User: A tryptophan sits on a strand of my target, a YbjN domain-containing protein from Bacteroidales, beside a run of aspartates. I have a nanobody design for that site.

Target: MIFKGINQSTLRDLLDEAGIATKKDDDGDLMTVLSADDDFPYDMIAWFMVEDNWLTIITRSFDFKVKDPYTVANEYNRTHRAVSCIAEDDAVFFKLGFLLDEEVSTQYVIENCLRFGVGCSWHSFADIWKAQNS

Starting nanobody: QVQLVQSGGGLVQAGGSLRLSCAASVRLSRHTILGWYRQAPGKQRELVADISSTGGAKYADSGKGRFTISRDNAKNTVYLQMNRLKPEDTAVYYCHAREKFSTTPFAWGQGTQVTVSS

Computed backbone of the complex, before any changes:
Amino acid sequence: MIFKGINQSTLRDLLDEAGIATKKDDDGDLMTVLSADDDFPYDMIAWFMVEDNWLTIITRSFDFKVKDPYTVANEYNRTHRAVSCIAEDDAVFFKLGFLLDEEVSTQYVIENCLRFGVGCSWHSFADIWKAQNS
Amino acid sequence: QVQLVQSGGGLVQAGGSLRLSCAASVRLSRHTILGWYRQAPGKQRELVADISSTGGAKYADSGKGRFTISRDNAKNTVYLQMNRLKPEDTAVYYCHAREKFSTTPFAWGQGTQVTVSS
């Protein structure tokens, strides 16, 4: 299916089709939690936000402390195309942005924005954790 | 680059009131948090209050019950109403903007002096 422009209702439907269960936070933004496992021992929270046809995905792991986070973020950003790593204090978080103001397929958004954004963020947290604990 | 332009402030007697304003140069995303810090002479900059685009406000203890933060999203402007002012409220007040998920502001206002005389 092809659509043009993205809003909260469209985003919710696409997340449901992607198999990503979400709930609303206090600001009405859709969020989900990926639970800690053997590859990454902390929870990851993902927010999915729309404004002005921009889809923004933010992923954070509040309990994961990162050594030298500004160096980690800079090295990450040098080697990754789609996902930005942002350092703050003793942590990092990831941001993806997609301007969806033209015709685009639902399958593209589901696979390359939603599933990719969550999956890549999770693996990136796991990689940083493994590097820090090796 | 977002510019934050402050107005208001000045000299007021203890027990008086002031209203500070801070306007952004461009439309802010709905995920932008606006707020106020202050810095008294010889002290570190401290948070006074911040507010989300949906009106969720948080206050530091020093001004709780006396200060009210509000915002007008259509005007990209944040306000700080300061009532029952005390000499210890004397400081330079700075507005700031940050992303909802960030603790680091991406923009600061130029600062507004507030002086409370006894």
């Amino acid at each position: 299916m092809i659509f043009k422009g993205i809003n909260q209702s469209t985003l919710r439907d696409l997340l449901d089709e992607a198999g990503i269960a979400t709930k609303k936070d206090d600001d009405g933004d859709l969020m989900t939690v990926l639970s800690a496992d053997d590859d990454f021992p902390y929870d990851m929270i993902a927010w999915f936000m729309v404004e002005d046809n921009w889809l923004t995905i933010i992923t954070r792991s509040f309990d994961f402390k990162v050594k030298d986070p500004y160096t980690v973020a800079n090295e990450y950003n040098r080697t990754h195309r789609a996902v930005s790593c942002i350092a703050e204090d003793d942590a990092v978080f990831f941001k993806l942005g997609f301007l969806l103001d033209e015709e685009v397929s639902t399958q593209y958004v589901i696979e390359n924005c939603l599933r990719f954004g969550v999956g890549c963020s999770w693996h990136s947290f796991a990689d940083i954790w493994k590097a820090q604990n090796s | 680059q977002v510019q934050l332009v402050q107005s208001g402030g000045g000299l007021v007697q203890a027990g008086g009131s002031l209203r500070l304003s801070c306007a952004a140069s461009v439309r802010l995303s709905r995920h932008t948090i606006l707020g106020w810090y202050r810095q008294a002479p010889g002290k570190q900059r401290e948070l006074v209050a911040d507010i989300s685009s949906t009106g969720g406000a948080k206050y530091a203890d020093s001004g709780k019950g006396r200060f009210t933060i509000s915002r007008d999203n259509a005007k990209n402007t944040v306000y700080l109403q300061m009532n029952r002012l005390k000499p210890e409220d004397t400081a330079v007040y700075y507005c700031h903007a940050r992303e909802k998920f960030s603790t680091t502001p991406f923009a600061w206002g130029q600062g507004t002096q507030v002086t409370v005389s006894s």

Expert: That is the target's W47, near D25, D26, D27 and D29, with each chain numbered sequentially rather than by an antibody scheme. All structures and binding effects here are model predictions, not experimental findings.

User: Each replacement is in the nanobody, and the parent is the best design so far. Is predicted binding better after R27V, or not?

Expert: Not. It's worse. In CDR1, R27 forms salt bridges with the target's E51 and D52. Valine has no charge to sustain them, and the mutant cannot be placed reliably.

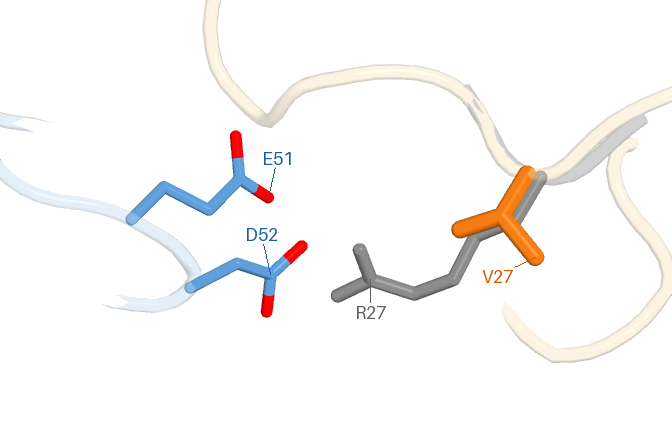
R27V near target E51 and D52, overlaid on the parent's pose, with the old side chain gray, the new orange and target residues blue. Only one of the repeated predictions is pictured each time, with dashes for its possible hydrogen bonds; the description keeps to bonds found in a majority of the models.

User: Suppose someone swapped in R30W. Would that be a predicted upgrade?

Expert: No, a downgrade. R30, also in CDR1, pairs with the target's D29, rests against E51 and hydrogen-bonds to it through the backbone. The mutant's pose is uncertain, but a bulky neutral ring probably suits these acids poorly.

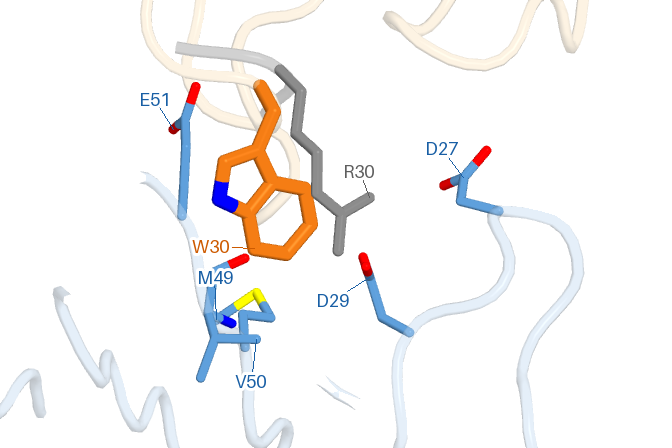
R30W with target D27, D29, M49 and E51.

User: Is the L28K mutant expected to be a poorer binder than the parent?

Expert: No, an equivalent one. L28 in CDR1 has no steady contact. Lysine only grazes the target's E51, while the binder's R27 loses its bridge to that residue. The parent stays.

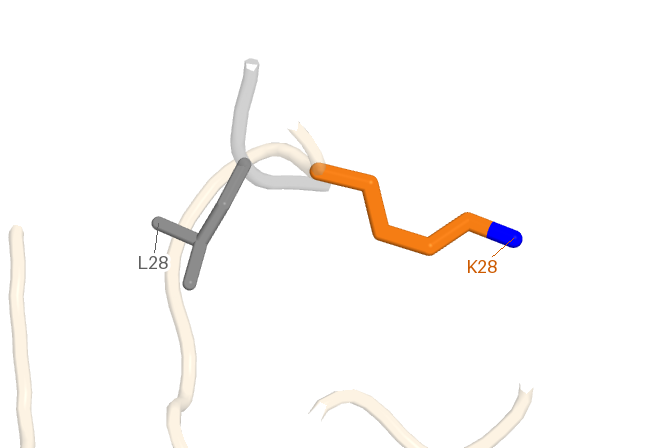
L28K, with no target residue close enough to draw.

User: Does the nanobody bind worse after S102N, as modelled?

Expert: Yes, it binds worse. S102 in CDR3 hydrogen-bonds to the target's E88. Asparagine is polar too, but may be too long here; no dependable pose emerges.

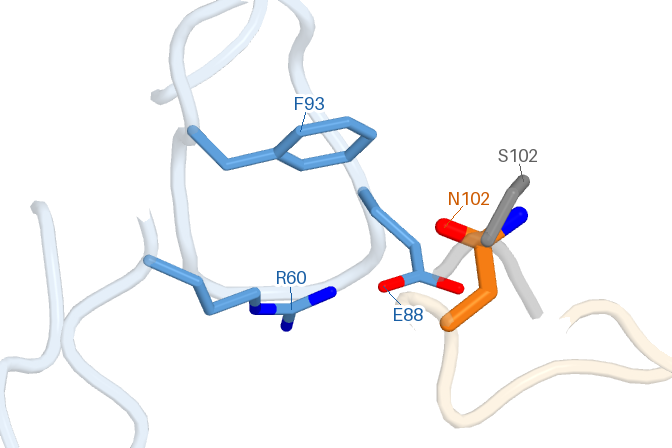
S102N with target R60, E88 and F93.

User: Is computed binding better after F101D, or not?

Expert: Not. It's far worse. F101 in CDR3 lies against the target's W47, M49 and I58, and its backbone hydrogen-bonds to R60. The mutant has no reliable placement, plausibly because burying a charge on that hydrophobic patch is costly.

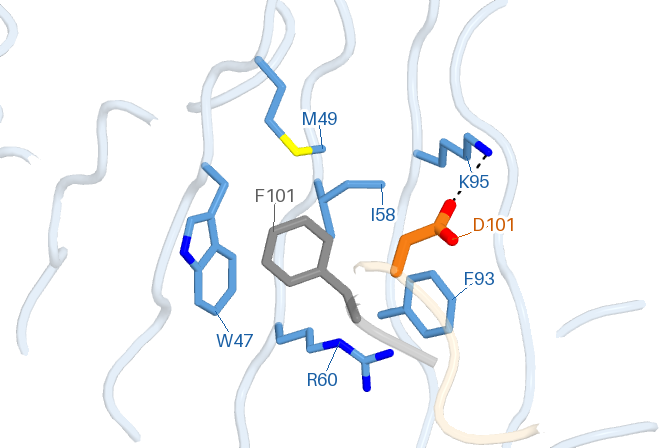
F101D with target W47, M49, I58 and R60.

User: Would F101A be an upgrade in the predictions?

Expert: No, more of a wash, so the parent stands. Alanine loses the target's M49 but keeps W47, I58 and the backbone bond to R60. A new salt bridge from the binder's E99 to the target's K95 may compensate.

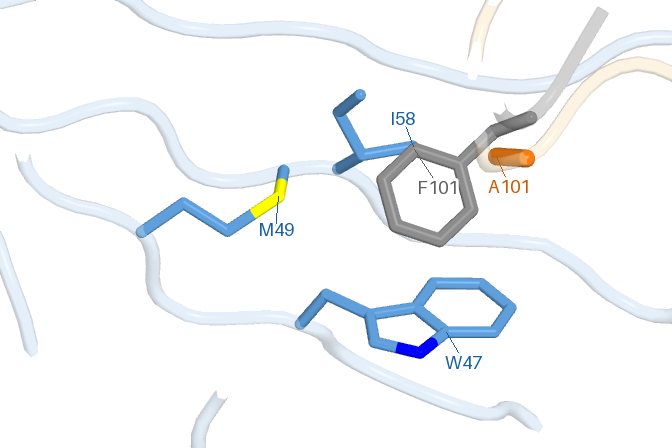
F101A with target W47, M49 and I58.

User: Is the F101W mutant predicted to be a poorer binder?

Expert: No, a better one, and it becomes the parent. Tryptophan keeps phenylalanine's contacts and also reaches the target's F93, while the binder's T54 gains a hydrogen bond to the backbone of target D26. Fuller hydrophobic coverage seems to outweigh losses in CDR1: both R27 salt bridges and R30's backbone bond to target E51.

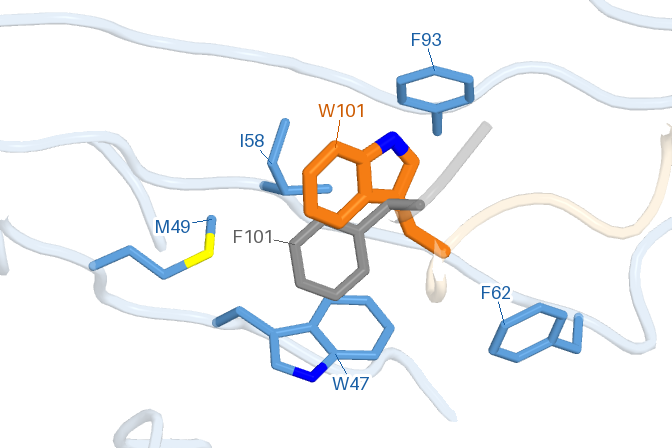
F101W with target W47, M49, I58 and F93.

User: Is binding expected to be worse after K100Y?

Expert: Yes, far worse. K100 in CDR3 forms salt bridges with the target's D25, D27 and D29 and leans on W47. Tyrosine cannot balance that cluster of negative charge, and the mutant's position is unresolved.

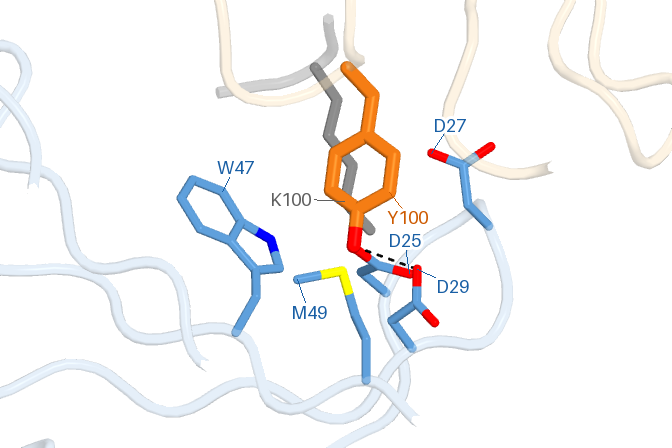
K100Y with target D25, D27, D29 and W47.

User: Is modelled binding better after T104A, or not?

Expert: Not better; unchanged. In this parent, T104 of CDR3 only brushes the target's E88 and D89. Alanine sits against E88, so the hydroxyl appears dispensable. Threonine stays.

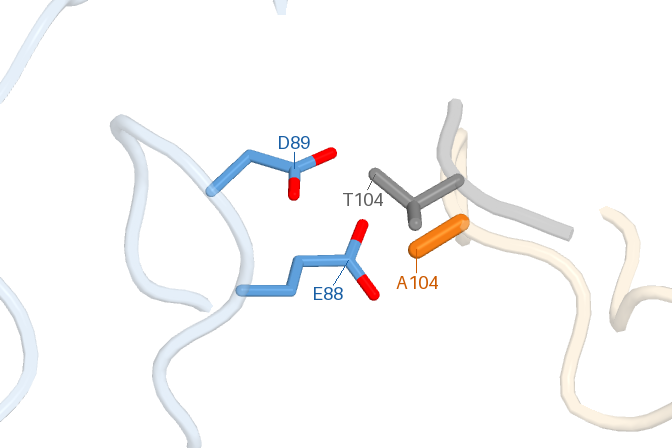
T104A with target E88 and D89.

User: Suppose someone swapped in S102F. Is an upgrade predicted?

Expert: No, a large downgrade, with no trustworthy pose. Phenylalanine cannot make serine's hydrogen bond to the target's E88. Together with asparagine's result, this suggests the position has little spare room.

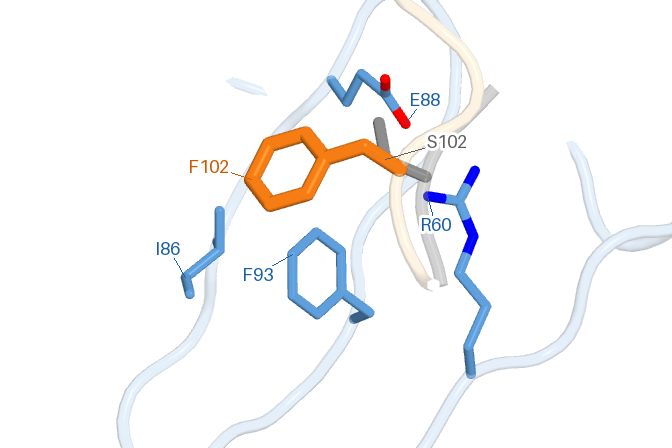
S102F with target R60, I86, E88 and F93.

User: Is the K100V mutant a poorer binder, as computed?

Expert: Yes, far poorer, and it cannot be positioned with confidence. Valine has neither the reach nor the charge for the target's three aspartates. Small and large neutral side chains both fare badly, pointing to lysine's charge as the likely requirement.

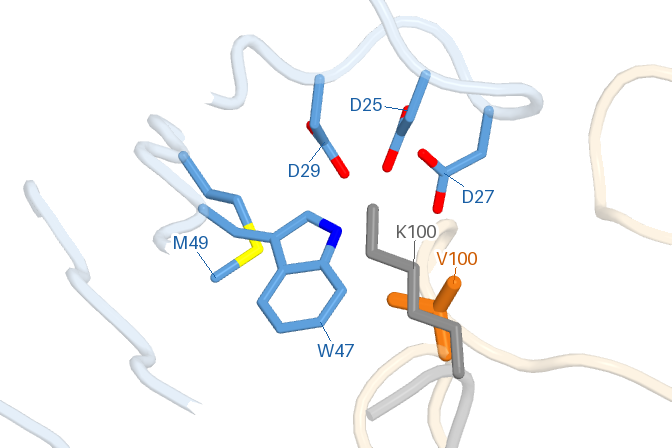
K100V with target D25, D27, D29 and W47.

User: Is the nanobody predicted to bind worse after G56T?

Expert: No, it binds better, and this is the new parent. G56 in CDR2 has no stable contact, whereas threonine hydrogen-bonds to the target's D26. The binder's S52 and T54 also gain bonds to D26, and R30 gains a salt bridge with target D27. Surrounding one aspartate with hydroxyls probably steadies this loop.

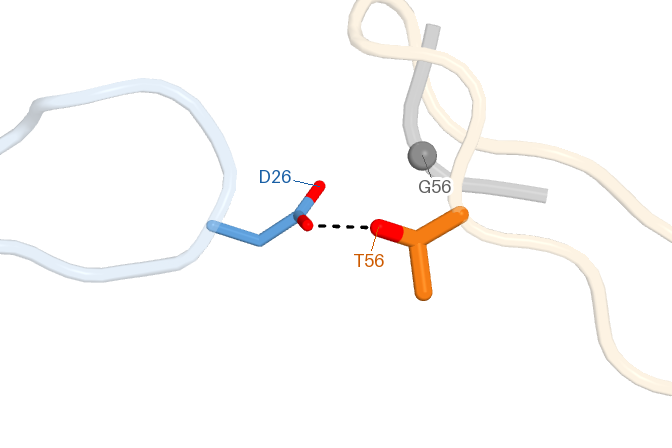
G56T with target D26.

User: Is expected binding better after S52L, or not?

Expert: Not. It's worse. Leucine still touches the target's D26 but cannot hydrogen-bond as serine does. The binder's T54 and T56 lose their bonds to D26 too, and R30 its bridge to target D27, suggesting that these contacts support one another.

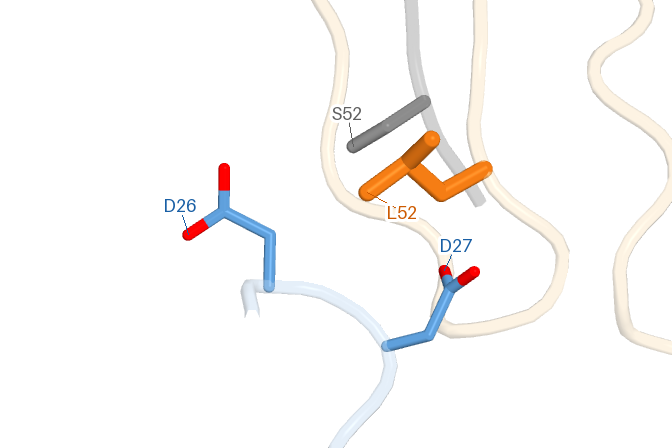
S52L with target D26 and D27.

User: Suppose someone swapped in H31R. Would the model call that an upgrade?

Expert: Yes, an upgrade, and it is carried forward. H31 in CDR1 hydrogen-bonds to the target's D29 and rests on M49. Arginine keeps the M49 contact and forms salt bridges with both D29 and E51, likely because it is longer and reliably charged.

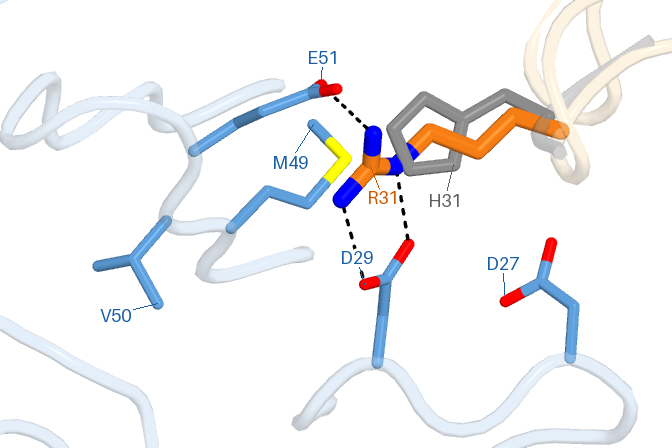
H31R with target D27, D29, M49 and E51.

User: Is the T104S mutant predicted to be poorer than that parent?

Expert: No, it is equivalent. Threonine and serine both lie against the target's E88, so the methyl group seems to add little. The parent is unchanged.

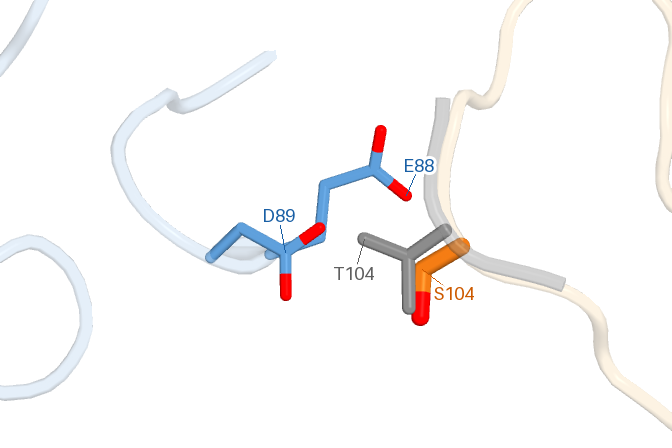
T104S with target E88 and D89.

User: Is modelled binding worse after W101G?

Expert: Yes, far worse. Glycine keeps the backbone bond to the target's R60 but loses all packing on W47, M49, I58 and F93. CDR1 rearranges: R30 trades target D27 for E51, and R31 loses its bridge to D29 while touching the target's T56. Since alanine is tolerated in an earlier parent, some nonpolar contact seems necessary here, and glycine's flexibility may add to the cost.

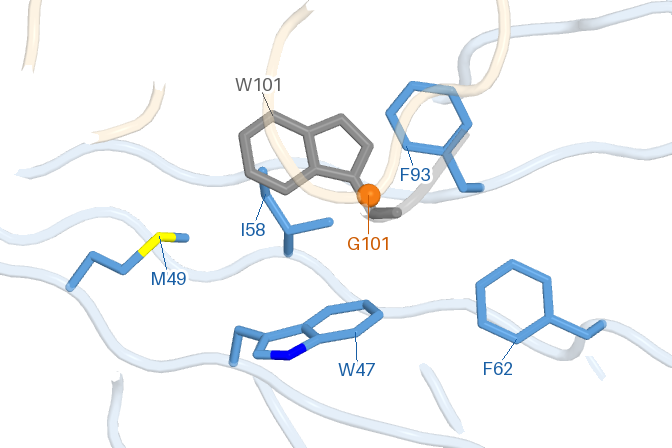
W101G with target W47, M49, I58 and F93.

User: Which design comes out best, and what does this target want?

Expert: The best carries H31R+G56T+F101W. It is predicted to bind far better than the start, with a confidently modelled interface.

Final nanobody: QVQLVQSGGGLVQAGGSLRLSCAASVRLSRRTILGWYRQAPGKQRELVADISSTGTAKYADSGKGRFTISRDNAKNTVYLQMNRLKPEDTAVYYCHAREKWSTTPFAWGQGTQVTVSS

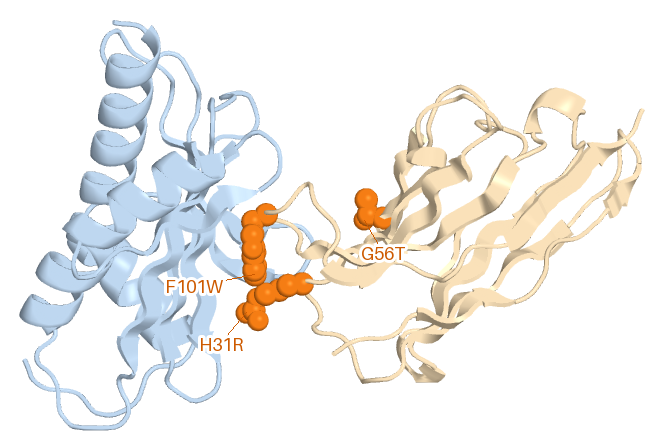
The final complex, with the target pale blue, the binder pale orange and side chains that differ from the start as orange spheres.

The predictions favor a large aromatic at binder position 101, tryptophan being the best tried, to cover the target's W47, M49, I58 and F93. Around it they favor positive charge: K100 for the target's D25, D27 and D29, R30 for D27 and D29, and R31 for D29 and E51. R27 matters in the starting design, though its bridges are absent from the final one.

They also favor small hydroxyl side chains: S52, T54 and T56 around the target's D26, and S102 beside T103 at the target's E88. Positions 28 and 104 tolerate the replacements tried. Avoid aspartate or glycine at 101, neutral replacements for the basic residues facing the target's acids, and bulkier side chains at 52 or 102.